Engineer: Which surface of the target does this binder cover? The target is a Lrp/AsnC family transcriptional regulator from Hyphomicrobiales, or possibly one domain of it, and the binder is a 72-residue minibinder.
Target sequence: MRAVFVQLQCAPGRTYEVADMLYEREIASELYSTSGDYDLLMKIYIEDGVDIGKFINDNVSNVPSIVRSLTTLTFKAF
Starting binder sequence: MEREVMEMIARRNPGLLGNNPEHIRGFLFYKLQKYRRQGLSVEEAARKIAKRMKLNKEEERLLLEYLKELEQ

Here is the predicted structure of the unmutated complex.
């Protein structure tokens, strides 16, 4: 498995709504409320060999009220 | 009471909203209001929230008392 981090910008006033939907999907290992241009930071574990782009599209990008997202891959934990 | 609720949630849900009490309180209130709009009692809402947060029956009872306080 590898860790993938997703930052989410939510529609105004909808951050808890988005957090609830992600939480109900049981995909987030960790989910943080953040300051700045993004509202949420989510850590996901994805199995090796899984198409990460497809996983994100199928499980995250289709949540209503997400304005934009930024996905950060990891390669090695030090 | 809030401290105890936050500790039990953190034990069952590491990393949820940074386990920050203010953010967890807002999240719990959001979920409570969602269920109340669906016509559920506060008891029914607590059961659904507890199930998703992997709380046991004793922890659910504490959550219920906290949710009642949030509605006041």
């Amino acid at each position: 498995m590898r860790a993938v981090f997703v930052q989410l910008q939510c529609a105004p006033g909808r951050t808890y709504e988005v957090a609830d939907m992600l939480y109900e999907r049981e995909i987030a290992s960790e989910l943080y409320s953040t300051s700045g241009d993004y509202d949420l930071l989510m850590k996901i574990y994805i199995e090796d060999g899984v198409d990460i782009g497809k996983f994100i599209n199928d499980n995250v990008s289709n949540v209503p009220s997400i304005v934009r997202s930024l996905t950060t891959l990891t390669f090695k934990a030090f | 009471m809030e401290r105890e609720v936050m500790e039990m949630i953190a034990r069952r849900n590491p990393g949820l909203l940074g386990n920050n009490p203010e953010h967890i309180r807002g999240f719990l209130f959001y979920k409570l209001q969602k269920y109340r709009r669906q016509g559920l009692s506060v008891e029914e809402a607590a059961r659904k929230i507890a199930k998703r947060m992997k709380l046991n029956k004793e922890e659910e009872r504490l959550l219920l008392e906290y949710l009642k306080e949030l509605e006041q």

Analyst: It covers one face of a target helix and the strands beside it. The helix presents Tyr16, Glu17, Ala19, Asp20, Tyr23 and Glu24, with Glu26 in the loop that follows. The strands contribute Ser29 to Ser33, and Leu40. So the surface mixes tyrosine rings with a cluster of acids. In the starting design, the binder's loop residues Gly15 and Leu17 pair backbone to backbone with target Leu31, its second helix lies against the target helix, and Arg52 and Met53 reach in from its third helix. All of this is computed: both the structures and the verdicts on binding come from predicted complexes and how their interfaces score, not from experiments.

Engineer: Take the starting design as the parent. Lys34, on the binder's second helix, forms a salt bridge with target Asp20. Arg52, on the third helix, forms salt bridges with Glu24 and Glu26, packs against Glu24, and hydrogen-bonds to Tyr23 through its own backbone. The double mutant K34R + R52E would impair recognition of the target. True?

Analyst: True, recognition is predicted to be impaired, and the parent stays. Neither new side chain settles into a position the model can vouch for. K34R keeps its positive charge, while R52E puts a negative charge near two target acids, so repulsion is a plausible cause. The two mutations are not separated, though.

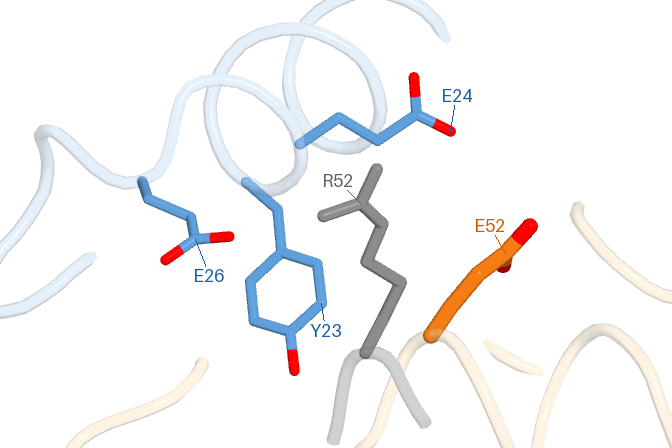
Close-up of R52E, with the old side chain in gray, the new one in orange and target residues Tyr23, Glu24 and Glu26 in blue. The close-ups each come from a single predicted structure, whose polar contacts are dashed; the text goes by what most predictions agree on, which may be fewer bonds.

Engineer: Next is Phe27, in the middle of the binder's second helix, which packs against target Tyr16, Ala19, Asp20 and Tyr23. Might the F27H variant be expected to bind the target more poorly?

Analyst: Yes, poorer binding is expected, so Phe27 stays in the parent. The model gives no trustworthy placement for His27, so its contacts can't be read. Histidine is aromatic but more polar than phenylalanine, which probably suits this largely ring-lined site less well.

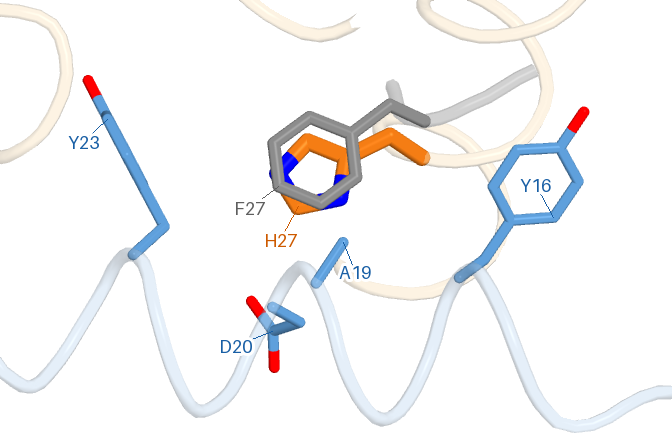
Close-up of F27H, with target residues Tyr16, Ala19, Asp20 and Tyr23.

Engineer: Now a pair. Leu17, in the binder's loop, makes a backbone pairing with target Leu31. Gly26, on the second helix, makes only marginal contact with Tyr16. Tell me whether L17F + G26K affects how the binder binds the target.

Analyst: It seems to: binding is predicted to improve, and the double mutant becomes the new parent. Phe17 keeps the backbone pairing and adds packing against target Tyr16 and Tyr32, while Lys26 now packs on Tyr16. Both mutations replace little or no side-chain contact with real contact, which may be the reason, but the gain can't be divided between them.

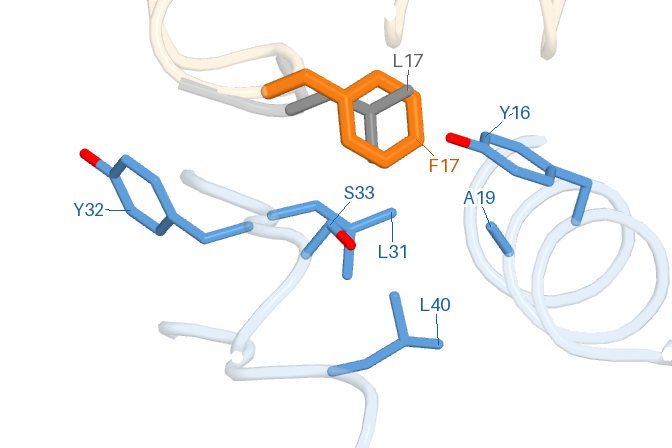
Close-up of L17F, with target residues Tyr16, Ala19, Leu31, Tyr32, Ser33 and Leu40.

Engineer: In this parent, His23, near the start of the second helix, hydrogen-bonds to target Tyr16 and packs on Ser33. State how the H23D substitution alters the interaction between the binder and the target.

Analyst: The interaction is enhanced, by a large margin in the predictions, and H23D joins the parent. Asp23 hydrogen-bonds to both Tyr16 and Ser33 and still packs against Tyr16. A small, charged side chain facing two target hydroxyl groups is a good polar match, which probably accounts for some of the gain.

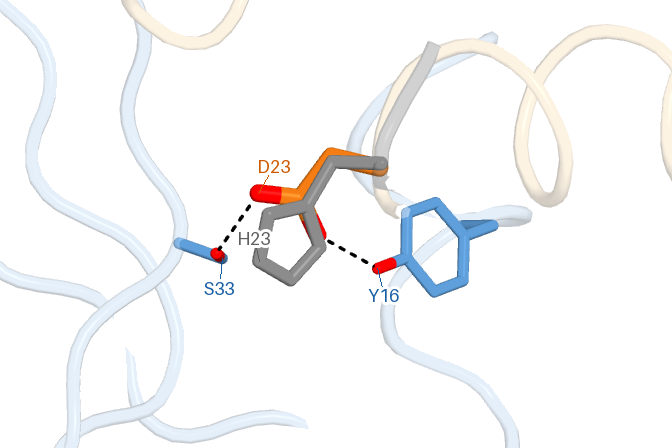
Close-up of H23D, with target residues Tyr16 and Ser33.

Engineer: Back to Phe27, with its packing on Tyr16, Ala19, Asp20 and Tyr23, and now also Met53, on the third helix, which packs on Tyr23. True or false: F27Y + M53R would cost the binder some of its predicted binding to the target.

Analyst: True, binding is predicted to be lost, and heavily. The parent is unchanged. Neither Tyr27 nor Arg53 has a reliable modelled position. Both mutations bring polarity to places where an apolar side chain sat against the target, a likely problem, but this mutant can't say which one matters more.

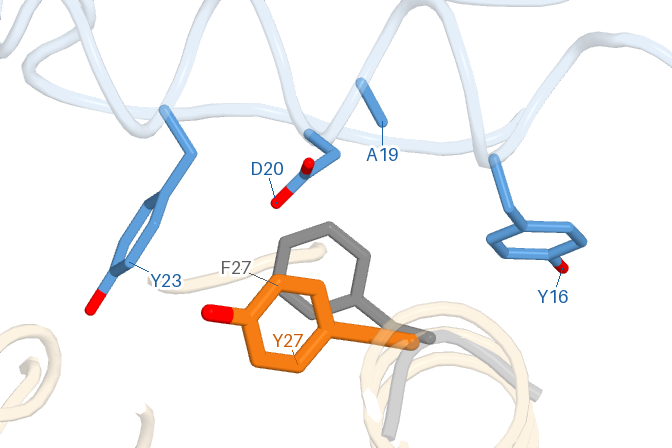
Close-up of F27Y, the variant laid onto the earlier design's pose, with target residues Tyr16, Ala19, Asp20 and Tyr23.

Engineer: Gly18, in the loop, only grazes target Leu31 and Tyr32. Tyr30, on the second helix, packs against Tyr16, Glu17 and Asp20. The mutant G18F + Y30E would impair recognition of the target. True?

Analyst: True, and the predicted impairment is severe, so neither mutation is kept. The model is unsure where both new side chains go. Y30E swaps a ring for a negative charge beside target Glu17 and Asp20, which should be unfavorable. G18F also puts a bulky ring where there was no side chain, so the blame may be shared.

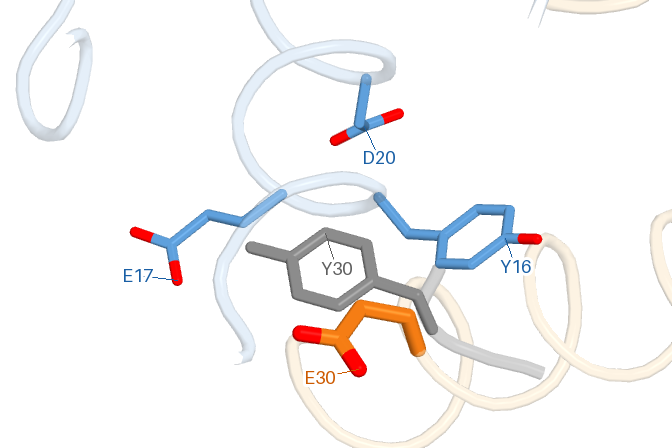
Close-up of Y30E, with target residues Tyr16, Glu17 and Asp20.

Engineer: Asn13, in the binder's loop, hydrogen-bonds to target Tyr23. Might the N13Q variant be expected to bind the target more poorly?

Analyst: No; it is expected to bind better, and N13Q enters the parent. Gln13 keeps the hydrogen bond to Tyr23 and adds packing against it. Glutamine has the same amide group on a longer side chain, which may explain the extra contact. Elsewhere, Lys31 gains packing on Asp20, while Arg52 gives up its salt bridges with Glu24 and Glu26, so the gain comes despite a loss.

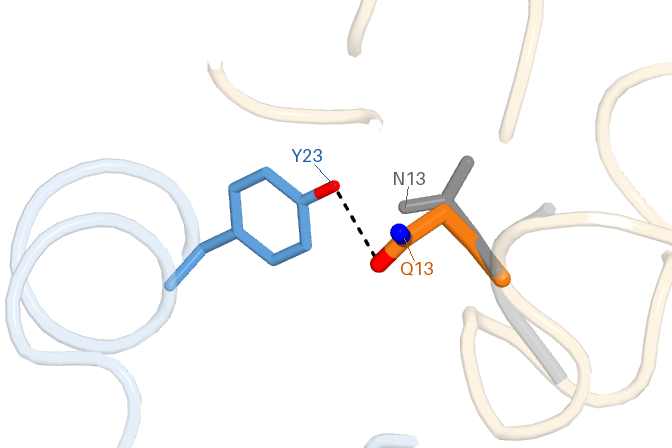
Close-up of N13Q, with target residue Tyr23.

Engineer: Phe27 again, still packed on Tyr16, Ala19, Asp20 and Tyr23. Tell me whether F27I affects how the binder binds the target.

Analyst: It seems to: binding is predicted to weaken greatly, and Phe27 remains. Ile27 still packs on Tyr16, Ala19 and Asp20 but loses Tyr23. Arg52 also drops its side-chain hydrogen bond to the Tyr23 backbone, though it regains a salt bridge with Glu24. Isoleucine is apolar but has no ring, so greasiness alone seems not to be enough here.

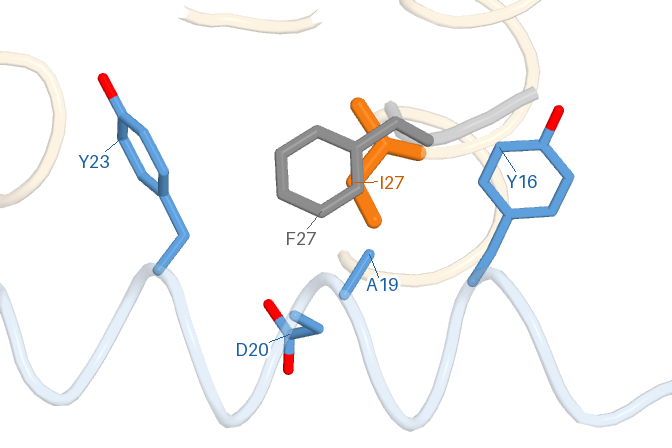
Close-up of F27I, with target residues Tyr16, Ala19, Asp20 and Tyr23.

Engineer: Then the other common branched apolar choice at the same position, against the same four target residues. State how the F27L substitution alters the interaction between the binder and the target.

Analyst: The interaction is diminished in the predictions, plainly though not drastically, and the parent holds. Leu27 keeps packing only on Asp20. Losing the aromatic ring is again the likely cause. Leucine keeps fewer contacts than isoleucine yet is predicted to fare less badly, and the contacts don't explain that order.

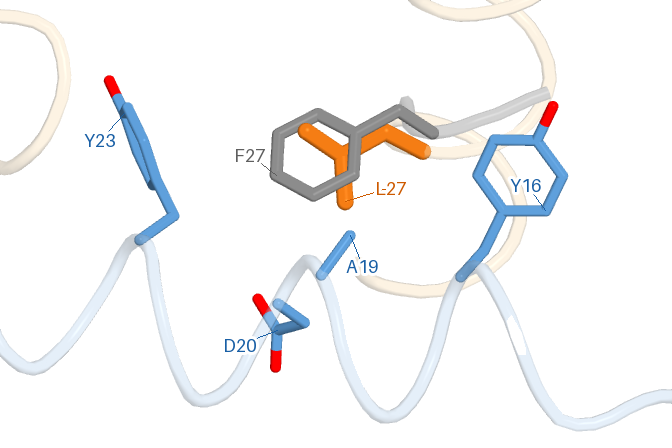
Close-up of F27L, with target residues Tyr16, Ala19, Asp20 and Tyr23.

Engineer: Now the same leucine, in place of the four-residue packing of Phe27, together with a change at Tyr35, further along the second helix, which has only slight contact with target Glu24. True or false: F27L + Y35V would cost the binder some of its predicted binding to the target.

Analyst: True, and the predicted loss is large, so the parent stands. Leu27 again packs only on Asp20, and Val35 has no lasting contact with the target. Since F27L alone does less harm, Y35V seems to add to the damage. Tyr35 touched so little that the contacts don't show why.

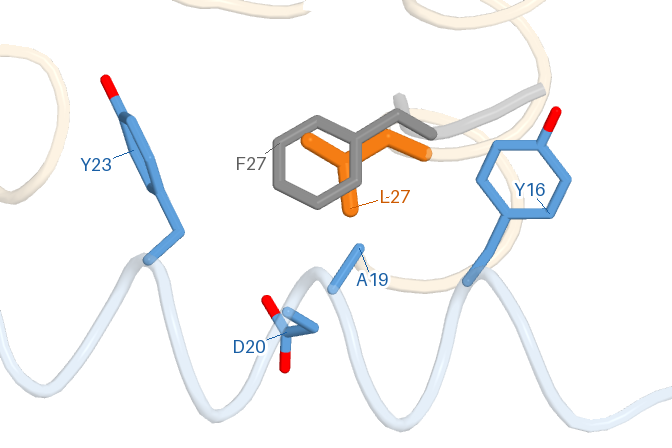
Close-up of F27L from the F27L + Y35V mutant, with target residues Tyr16, Ala19, Asp20 and Tyr23.

Engineer: Gly15 and Phe17, both in the loop, each pair through their backbones with target Leu31. Phe17 also packs on Tyr16, Leu31 and Tyr32. G15R + F17H would impair recognition of the target. True?

Analyst: True, with a large predicted impairment, and both original residues stay. No dependable position emerges for Arg15 or His17. The mutant adds a long, charged side chain at a glycine and makes the neighboring ring more polar. Either could disturb this loop, and the result doesn't tell them apart.

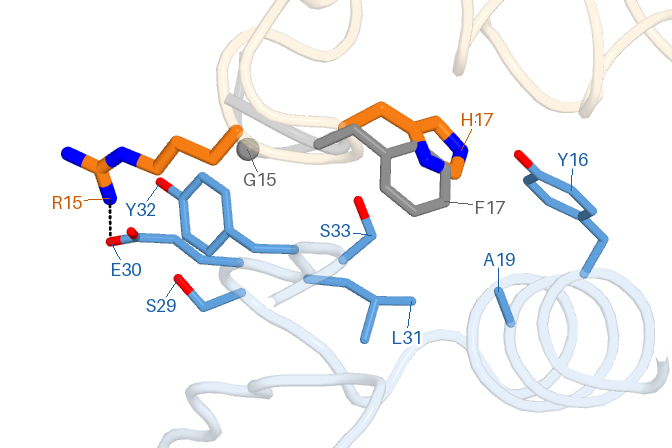
Close-up of G15R and F17H, with target residues Tyr16, Ala19, Ser29, Glu30, Leu31, Tyr32 and Ser33.

Engineer: Tyr30 by itself this time, with its packing on Tyr16, Glu17 and Asp20. Might the Y30S variant be expected to bind the target more poorly?

Analyst: Yes, poorer binding is expected, by a clear margin, and Tyr30 is retained. Ser30 still packs on Tyr16 but no longer reaches Glu17 or Asp20, and the binder's Phe27 loses its own contact with Tyr16. Serine is probably just too small to replace the tyrosine ring.

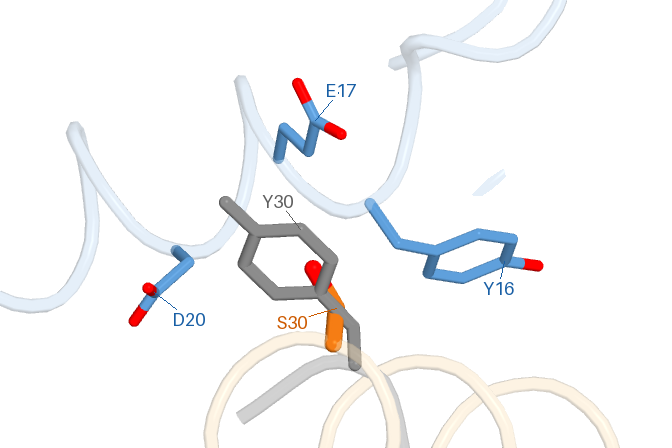
Close-up of Y30S, with target residues Tyr16, Glu17 and Asp20.

Engineer: Tyr30 once more, paired with its neighbor Lys31, which packs on target Asp20 and forms salt bridges with Asp20 and Glu24. Tell me whether Y30W + K31M affects how the binder binds the target.

Analyst: It seems to: binding is predicted to weaken sharply, and the parent is kept. Trp30 packs on the same three residues as Tyr30 did, whereas Met31 has only a trace of contact with Asp20. Arg52 shifts to a salt bridge with Asp20 and loses its contacts with Tyr23 and Glu24. Methionine carries no charge to answer the target's acids, a likely factor, though tryptophan's part remains unresolved.

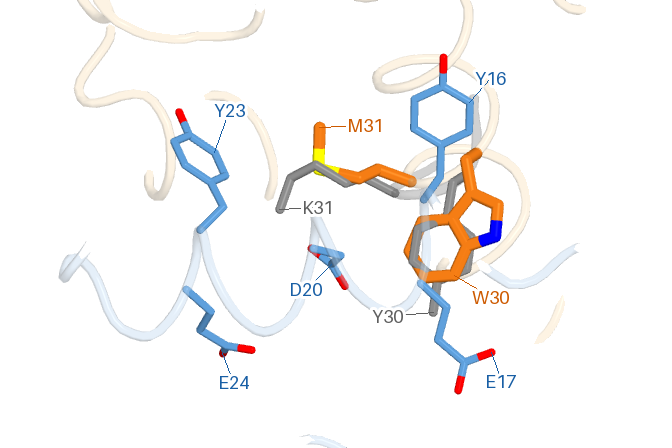
Close-up of Y30W and K31M, with target residues Tyr16, Glu17, Asp20, Tyr23 and Glu24.

Engineer: That leaves Lys31 to be tried alone, with its salt bridges to Asp20 and Glu24. State how the K31N substitution alters the interaction between the binder and the target.

Analyst: The interaction is predicted to be diminished, clearly but not severely, so Lys31 stays. Asn31 makes a hydrogen bond to Asp20 but no salt bridge. Arg52 again turns toward Asp20, leaving its contacts with Glu24 and Glu26. A neutral side chain probably can't make up for the lost positive charge beside these acids.

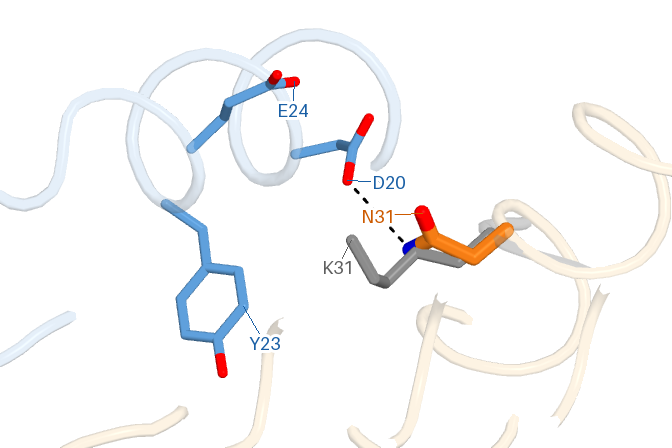
Close-up of K31N, with target residues Asp20, Tyr23 and Glu24.

Engineer: Back in the loop, Leu16 packs on target Tyr23, and Phe17 packs on Tyr16, Leu31 and Tyr32 besides its backbone pairing with Leu31. True or false: L16R + F17T would cost the binder some of its predicted binding to the target.

Analyst: True, a large loss is predicted, and the parent is untouched. The model can't place Arg16 or Thr17 with confidence. Two adjacent apolar side chains give way to a charged one and a small polar one, so lost apolar packing is a reasonable guess, with no way to weigh one against the other.

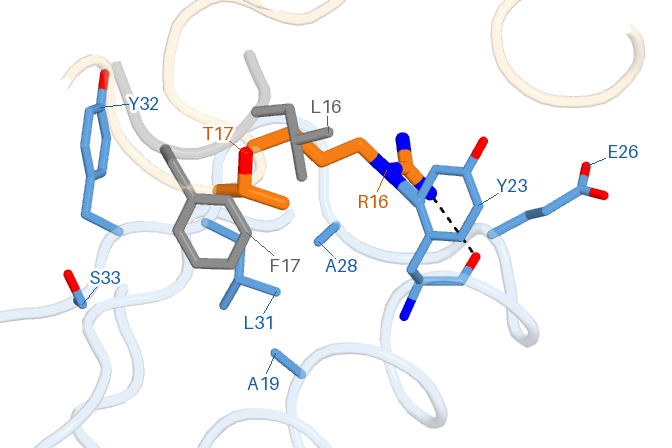
Close-up of L16R and F17T, with target residues Ala19, Tyr23, Glu26, Ala28, Leu31, Tyr32 and Ser33.

Engineer: Gln13 now hydrogen-bonds to Tyr23 and packs on it. Q13L would impair recognition of the target. True?

Analyst: True, recognition is predicted to be strongly impaired, and Gln13 stays. Leu13 still packs on Tyr23 but can't hydrogen-bond through its side chain, which is the likeliest reason. Leu16 also loses its packing on Tyr23. Arg52 regains its salt bridges with Glu24 and Glu26, evidently without making up the difference.

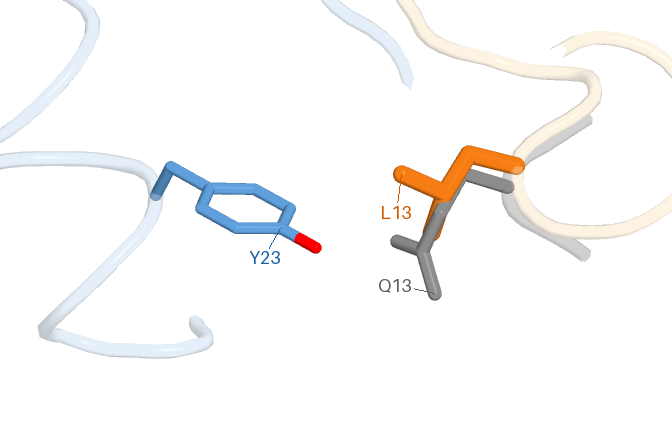
Close-up of Q13L, with target residue Tyr23.

Engineer: Asp23 hydrogen-bonds to target Tyr16 and Ser33. Might the D23Y variant be expected to bind the target more poorly?

Analyst: Yes, it is expected to bind clearly more poorly, and the parent keeps Asp23. Tyr23 of the mutant packs on target Ser33 but makes neither hydrogen bond. Trading a compact charged group for a large ring seems to give up the polar match at this spot.

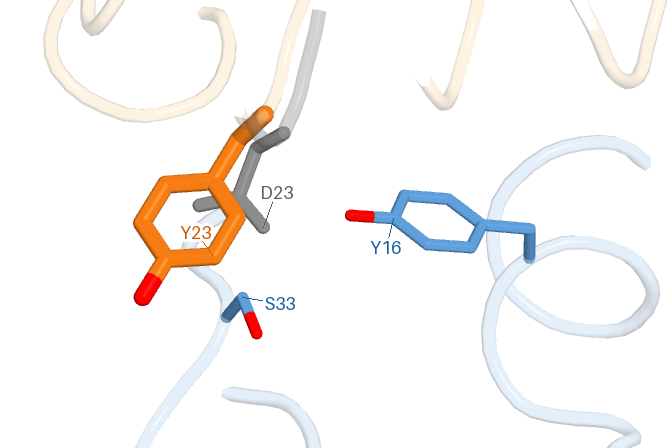
Close-up of D23Y, with target residues Tyr16 and Ser33.

Engineer: And Gln13 once more, with its hydrogen bond to Tyr23 and its packing there. Tell me whether Q13Y affects how the binder binds the target.

Analyst: It seems to: binding is predicted to weaken greatly, and the parent stands. Yet Tyr13 both hydrogen-bonds to and packs on target Tyr23, just as Gln13 does. Around it, Leu16 loses its packing on Tyr23 and Arg52 loses its contacts there, while regaining salt bridges with Glu24 and Glu26. A bulky ring may crowd its neighbors, but the contacts don't fully explain so large a drop.

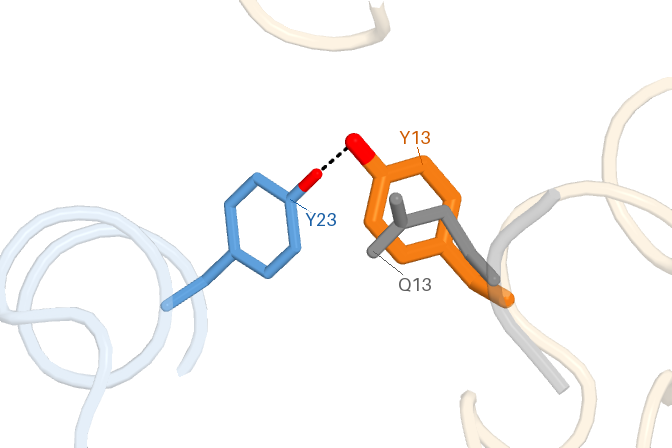
Close-up of Q13Y, with target residue Tyr23.

Engineer: Which design is the overall best, then?

Analyst: It is the parent carrying N13Q, L17F, H23D and G26K, and it is predicted to bind far better than the starting design.
Final binder sequence: MEREVMEMIARRQPGLFGNNPEDIRKFLFYKLQKYRRQGLSVEEAARKIAKRMKLNKEEERLLLEYLKELEQ

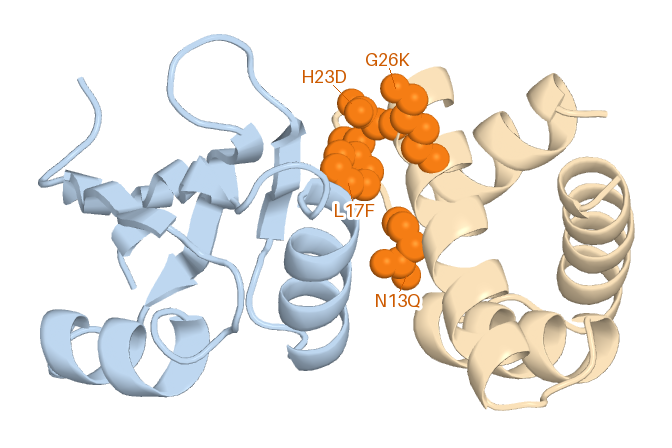
The whole final complex, with the target in pale blue, the binder in pale orange and the side chains that differ from the start as orange spheres.

Engineer: What does this target want from a binder?

Analyst: The predictions favor a large, apolar aromatic at the center of the second helix. Phe27 sits among Tyr16, Ala19, Asp20 and Tyr23, and histidine, isoleucine and leucine all do worse there. Tyrosine also fails, though only alongside M53R. Beside it, position 30 favors tyrosine: serine is too small, while glutamate and tryptophan fail only in company.

Facing Asp20, Glu24 and Glu26, the predictions favor positive charge. Lys31 is the best supported, since asparagine alone weakens the design. Lys34 and Arg52 fit the same pattern but were changed only together. An acid aimed at this cluster looks like something to avoid. Near Tyr16 and Ser33, by contrast, a compact acid is favored: Asp23 outdoes both histidine and tyrosine.

In the loop, position 13 favors glutamine, ahead of asparagine and far ahead of leucine or tyrosine. Touching Tyr23 is therefore not enough; the side chain must also suit its neighbors. Gly15, Leu16 and Phe17 appear to want a small residue followed by two apolar ones, with Gly15 and Phe17 pairing with the Leu31 backbone, but the evidence comes from paired mutations. The same caution applies to Lys26, which arrived with Phe17, and to Met53. Whether any of these designs really binds remains unknown.